The starting design is a 67-residue minibinder, two helices joined by a short loop, set against an MmcQ/YjbR family DNA-binding protein from Caulobacteraceae. All structures and binding changes described here are computed, not measured.

Target: MPVSPADARRLAAALPDVVDASSDRALNFQIDGKGFAWSWNERVHPKKPRVPRLDILAVRCPKDEKGPLQFANPEAFVQDPHYADYGAVVVRLDAIDEADLAELLAQGRESLLAAKRRPGGARTRRSPATR

Starting binder: MKLSKKTKKKIKDDIEFFKAEVKVTLSWIKESPGNADFYLHDLKMYGIEFVEAIEELIKENKEEEKQ

This is the structural model for those sequences.
Amino acid sequence: MPVSPADARRLAAALPDVVDASSDRALNFQIDGKGFAWSWNERVHPKKPRVPRLDILAVRCPKDEKGPLQFANPEAFVQDPHYADYGAVVVRLDAIDEADLAELLAQGRESLLAAKRRPGGARTRRSPATR
Amino acid sequence: MKLSKKTKKKIKDDIEFFKAEVKVTLSWIKESPGNADFYLHDLKMYGIEFVEAIEELIKENKEEEKQ
């Protein structure tokens, strides 16, 4: 069964402390004021503005976890070159089952929370001599 | 090298397209500030594409001058 945008909102709302900041034109799921999943903006024509897609969702995912995730369900994911080296996956709601989407949303939420909990998560400094 | 009228027009069109992408990105950030990093990443990638498109137009103009 294809997942609808309403189904995606229901699944996100079932996660602890998630805020559904979606509109009728774009999905937007947040934790602690930061988005972990939202509608992907599609470039339909190279000379026209991007258009948000309610049926395609970008979800935060650590870069080293993307490969196994996409390999397990290759037809569900859009391979957008813009995100090839970025911490997010792009999933088609009509090509992922509900259980897999629920798991994907949970990991997206957790990846933001885990990043905040890391002691010295900002330990790598770009310019230690100046701020 | 002189930029042909054709090449100048194409560069101007690409400039206007990229300006529209900046405007859209700023409006999304204003609406959802918590997504700013994700939206700015998209704009960065479009900026790279924009520069590459201009470079290609300049290269095409140079090749056409040699005919």

The binder's first helix lies along a basic target loop carrying R43, K47 and R50. Its connecting loop meets the target's strand residues N28 and G35, while its second helix covers an aromatic patch formed by the target's W38, H82, Y83 and Y86.

## Round 1: The loop glycine

The swap G34->N changes a binder loop residue whose backbone hydrogen-bonds to the backbone of target G35. Judged against the starting design, it confers diminished predicted binding and is dropped. The variant has no reliable pose; perhaps the turn needs glycine's flexibility or lacks room for a side chain.

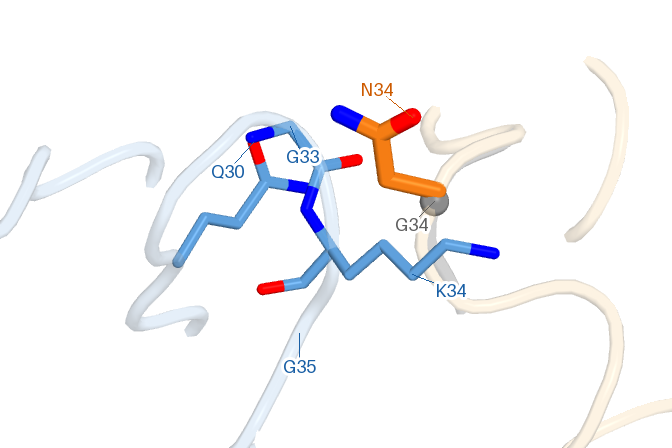
G34->N laid onto the earlier pose, with the old residue gray, the new one orange, and target Q30, G33, K34 and G35 blue. Only one of the repeated predictions is pictured each time, with dashes for its possible hydrogen bonds; the text counts only contacts that most of the models share.

## Round 2: Acids on the second helix

D37->N, D42->N and E49->R replace binder acids that pair with target R60, R50 and R43, respectively. Per the model, the trio probably lowers affinity, so it is set aside. No dependable placement emerges. Removing negative charge and adding an arginine plausibly suits this basic surface poorly.

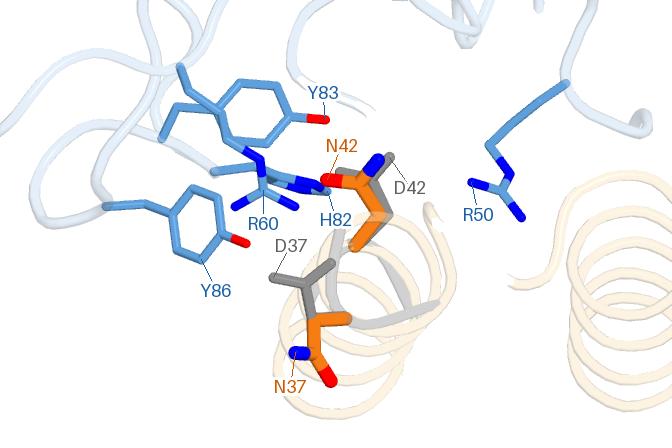
D42->N and D37->N laid onto the earlier pose, near target R50, R60 and H82.

## Round 3: Positions 21, 45 and 49

E21->G, M45->L and E49->Y alter the binder's salt bridges to target R50 and R43 and its contacts with target H82. With these swaps, the binder is predicted to hold the target less firmly, and the starting design stays. The pose is uncertain, but lost charge pairs and a helix-loosening glycine are reasonable suspects.

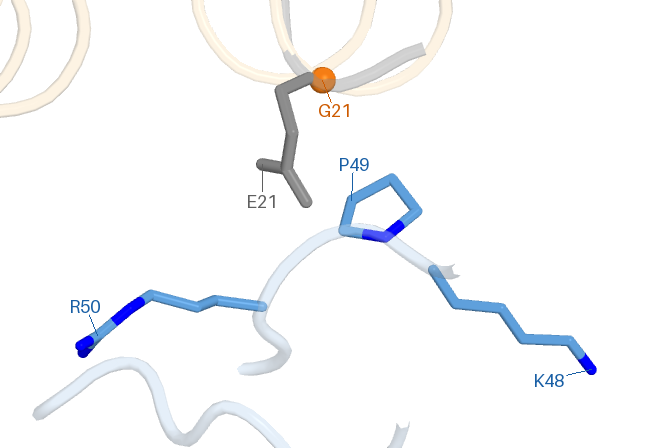
E21->G beside target K48, P49 and R50.

## Round 4: Facing the aromatic patch

F38->V shrinks a second-helix side chain resting against target W38, Y83 and Y86. The modelled association seems to improve, making this the best design so far. Valine reaches the same rings, although binder H41 loses contact with target Y83. A compact hydrophobic group may fit among them more comfortably than another ring.

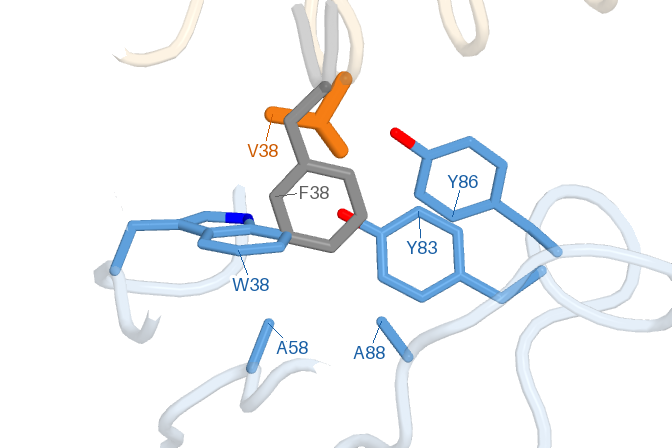
F38->V among target W38, Y83 and Y86.

## Round 5: Tyrosine 46

Y46->L replaces a second-helix ring lying against target R43, R50 and H82. The prediction is that this leaves the binder binding more tightly, and it is carried forward. Leucine keeps only the contact with target H82. Fewer contacts do not explain a gain, though less bulk might let the helix settle better.

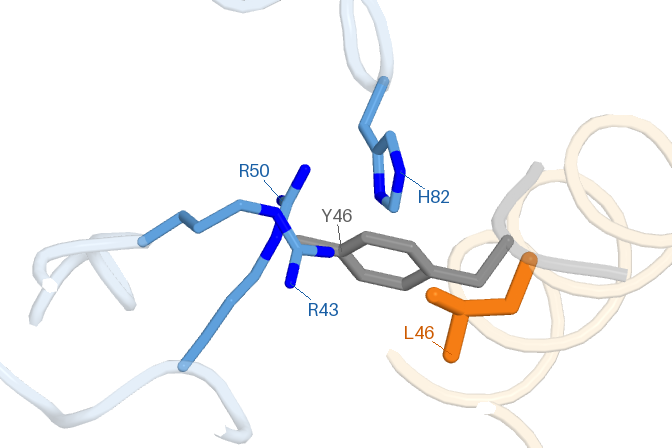
Y46->L with target R43, R50 and H82.

## Round 6: Positions 17, 21 and 39

F17->L, E21->M and Y39->L come together. In the current pose, binder F17 rests on target K47 and K48, binder E21 pairs with target R43 and touches P49, and binder Y39 grazes target W38 and N41. The result is a large loss of predicted affinity, and none is kept.

Leucine 17 and methionine 21 preserve the packing, but the salt bridge disappears, leucine 39 makes no lasting contact, and binder D42 loses its hydrogen bond to target H82. The missing polar interactions may be the cost.

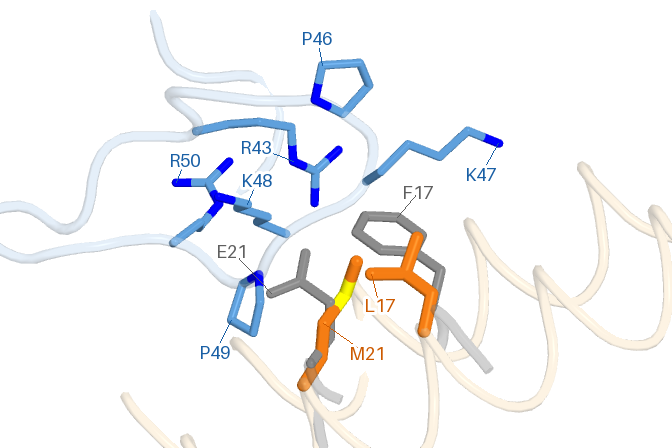
F17->L and E21->M along target R43, K47, K48 and P49.

## Round 7: Small polar side chains

The swaps are V24->T, D42->S and K66->N. Binder V24, on the first helix, touches target P49; binder D42 hydrogen-bonds to target H82; and K66, near the binder's end, has no stable partner. Against the best design so far, they confer improved predicted binding, and all are retained.

Threonine stays on target P49, serine only brushes target H82, and asparagine remains unengaged. Binder D37 gains a hydrogen bond to target Y86, while binder E21 leaves target P49. The new bond may help, but no swap can be credited alone.

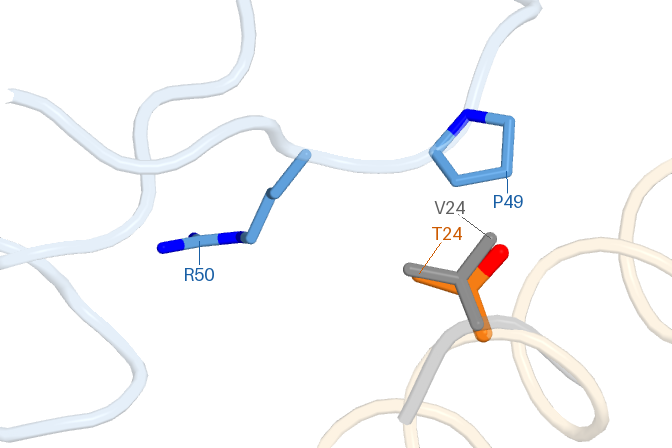
V24->T beside target P49 and R50.

## Round 8: The ring at 17

F17->H changes the binder ring lying on target K47 and K48. According to the model, it probably lowers affinity, so phenylalanine stays. Histidine still touches both lysines and adds a hydrogen bond to the backbone of target P46, and binder E21 regains target P49. The contacts do not explain the loss; possibly the lysines' hydrocarbon stems prefer a less polar partner.

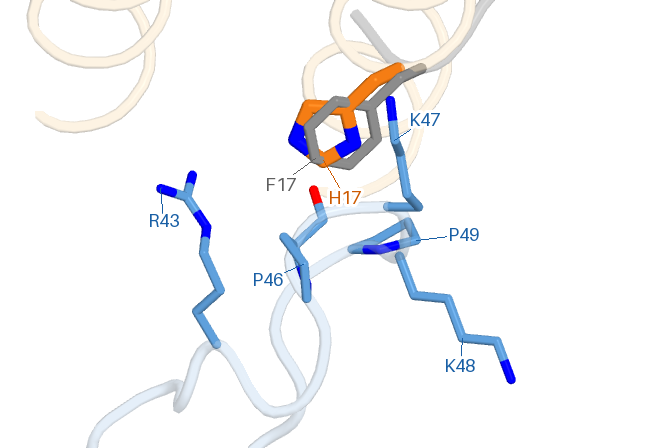
F17->H near target P46, K47 and K48.

## Round 9: Positions 35, 41 and 46

N35->K, H41->R and L46->F all add bulk. Binder N35 hydrogen-bonds to target N28, binder H41 bonds to the backbone of target H82 and leans on Y86, and binder L46 touches target H82. The variant is expected to hold the target far less firmly and is discarded. With no trustworthy pose, crowding and repulsion from the basic target are only guesses.

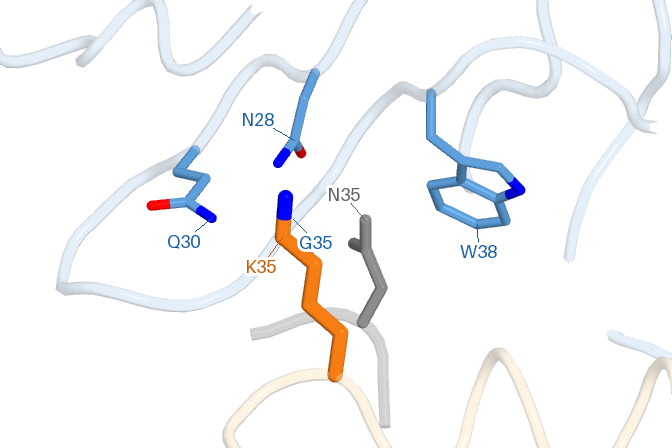
N35->K laid onto the earlier pose, near target N28, Q30, G35 and W38.

## Round 10: Two glutamates and a methionine

E21->Q and E31->A neutralize first-helix partners of target R43 and R25, while M45->F changes a contact with target H82. The computed association deteriorates sharply, and the swaps are dropped.

Glutamine turns to target P49 and R50, alanine makes no persistent contact, and phenylalanine covers target P81 and H82. Binder L46 loses its packing against that histidine, and binder E49 its hydrogen bond. These losses and the broken salt bridges apparently outweigh the gains, which include binder D13 pairing with target K47.

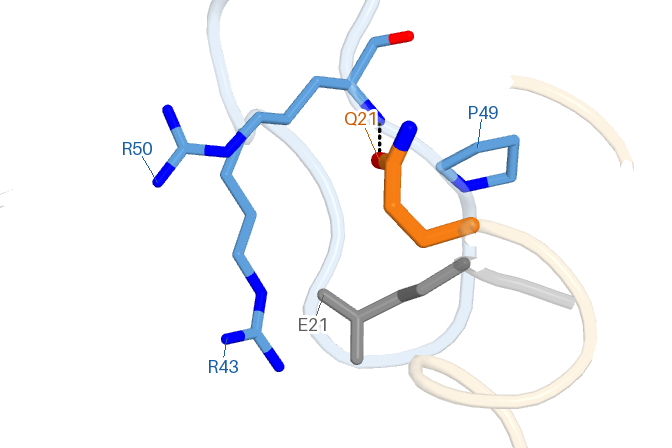
E21->Q with target R43, P49 and R50.

## Round 11: Serine 42

S42->N enlarges a binder residue that just grazes target H82. In the prediction, it leaves the binder binding about as tightly, so serine remains. Asparagine only skims target H82 and Y83, suggesting that neither side chain contributes much directly.

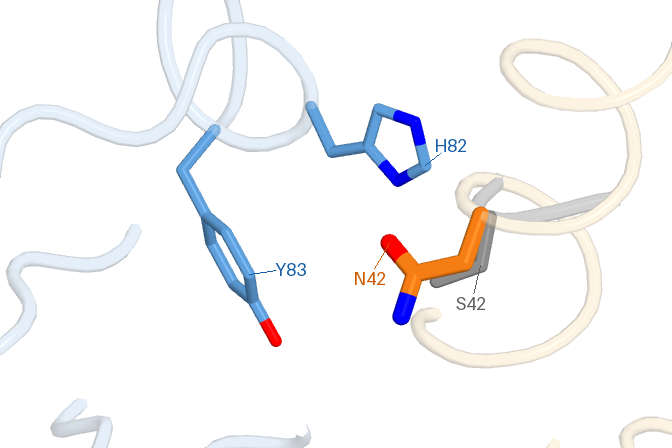
S42->N beside target H82 and Y83.

## Round 12: Methionine 45

M45->L, now alone, changes a second-helix residue lying against target H82. Predicted affinity is roughly level, and methionine stays. Leucine makes the same contact, so either aliphatic group seems adequate. This hints that the other swaps caused the loss in round 3, though the background differed.

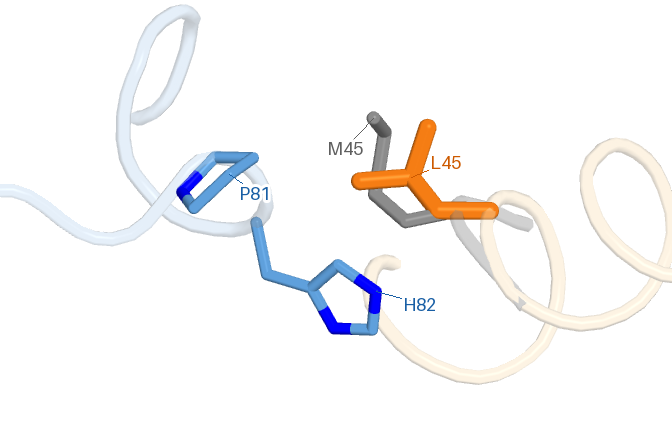
M45->L beside target P81 and H82.

## Round 13: In and around the loop

T24->L, G34->L and D37->T alter, respectively, the binder's contact with target P49, its backbone bond to target G35, and an acid that pairs with target K34 and R60 and hydrogen-bonds to Y86. Against the best design so far, they confer greatly diminished predicted binding and are rejected. No convincing pose results. Rounds 1 and 2 make both the glycine and the acid plausible causes.

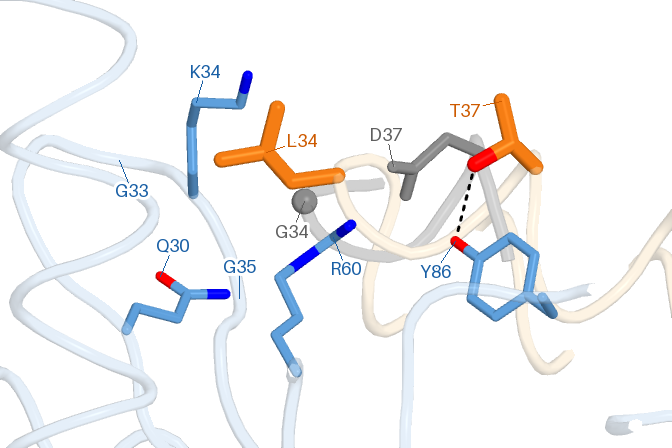
G34->L and D37->T near target K34, G35, R60 and Y86.

## Round 14: Positions 24, 37 and 38

T24->S and D37->E conservatively change the binder's partners for target P49 and for target K34, R60 and Y86, while V38->N puts an amide on the aromatic patch. Per the model, affinity probably changes little, and the set is not adopted.

Serine keeps target P49, and glutamate keeps only target R60. Asparagine touches target W38 and hydrogen-bonds to target R60, Y86 and the G35 backbone, perhaps offsetting lost hydrophobic packing. Binder W28 shifts from target R50 to R25, A26 and P52.

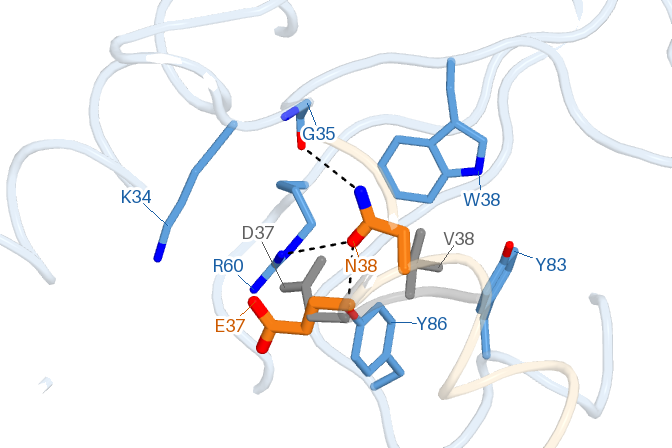
V38->N and D37->E among target G35, W38, R60 and Y86.

## Round 15: Positions 24, 37 and 49

T24->S and D37->E return with E49->L, which replaces a binder acid bonded to target R43 and H82. The modelled binder holds the target less firmly, so the round 7 design stands.

Serine and glutamate again meet target P49 and R60, but the new leucine finds no steady partner, and binder L46 comes off target H82. Since the shared pair is tolerated in round 14, losing the polar contacts at 49 is the likelier cause.

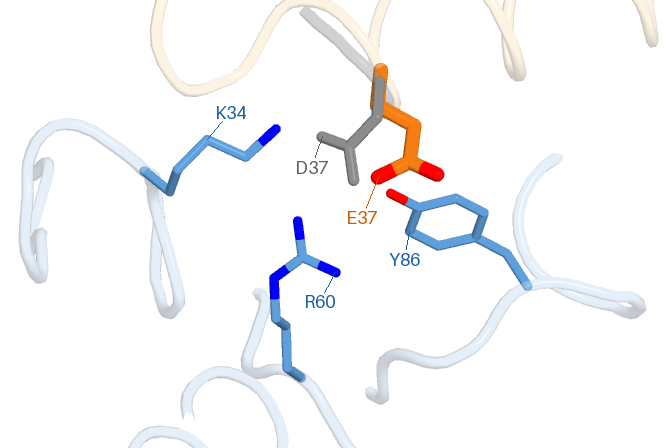
D37->E with target K34, R60 and Y86.

## Round 16: Positions 21, 24 and 37

T24->S and D37->E now accompany E21->D, which shortens the binder acid paired with target R43. The predicted association seems to improve, and all three are kept.

Aspartate preserves that salt bridge, serine rests on target P49, and glutamate pairs with target R60. Binder W28 again leaves target R50 for R25, A26 and P52. That shift also occurs without a gain in round 14, so the benefit may depend on the shorter acid or on retaining binder V38.

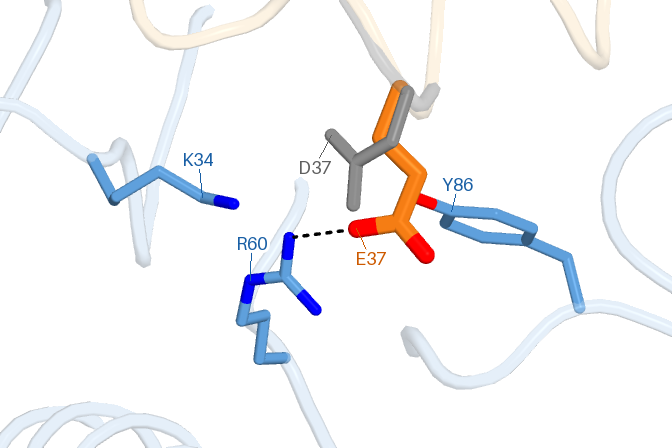
D37->E beside target K34, R60 and Y86.

## What the target wants

The round 16 design is the best overall, with a confidently modelled interface and far better predicted binding than the start. It carries E21->D, V24->S, D37->E, F38->V, D42->S, Y46->L and K66->N.

Final binder: MKLSKKTKKKIKDDIEFFKADVKSTLSWIKESPGNAEVYLHSLKMLGIEFVEAIEELIKENKEEENQ

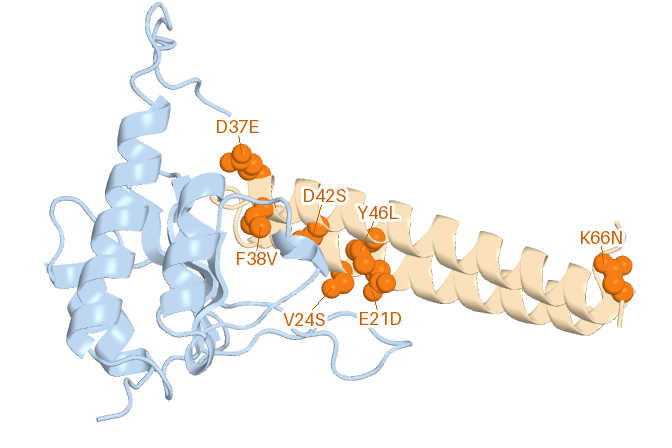
The final complex, with the target pale blue, the binder pale orange, and side chains that differ from the start as orange spheres.

The predictions favor acids facing the target's arginines: binder positions 21, 31 and 37 opposite target R43, R25 and R60, plus a glutamate at 49 bonding to target H82. That evidence comes from combined swaps. They also favor keeping binder G34 for its backbone bond, with binder N35 and H41 hydrogen-bonding to target N28 and H82.

On the first helix, the preferred design sets F17 against target K47, a small residue at 24 against target P49, and W28 against target R25 and P52. On the second, modest aliphatic groups suit the aromatic patch: valine at 38, leucine at 46, and methionine or leucine at 45. The predictions argue against bulky rings at 38 and 46, histidine at 17, replacing the loop glycine, stripping away the paired acids, and adding positive charge against this already basic surface.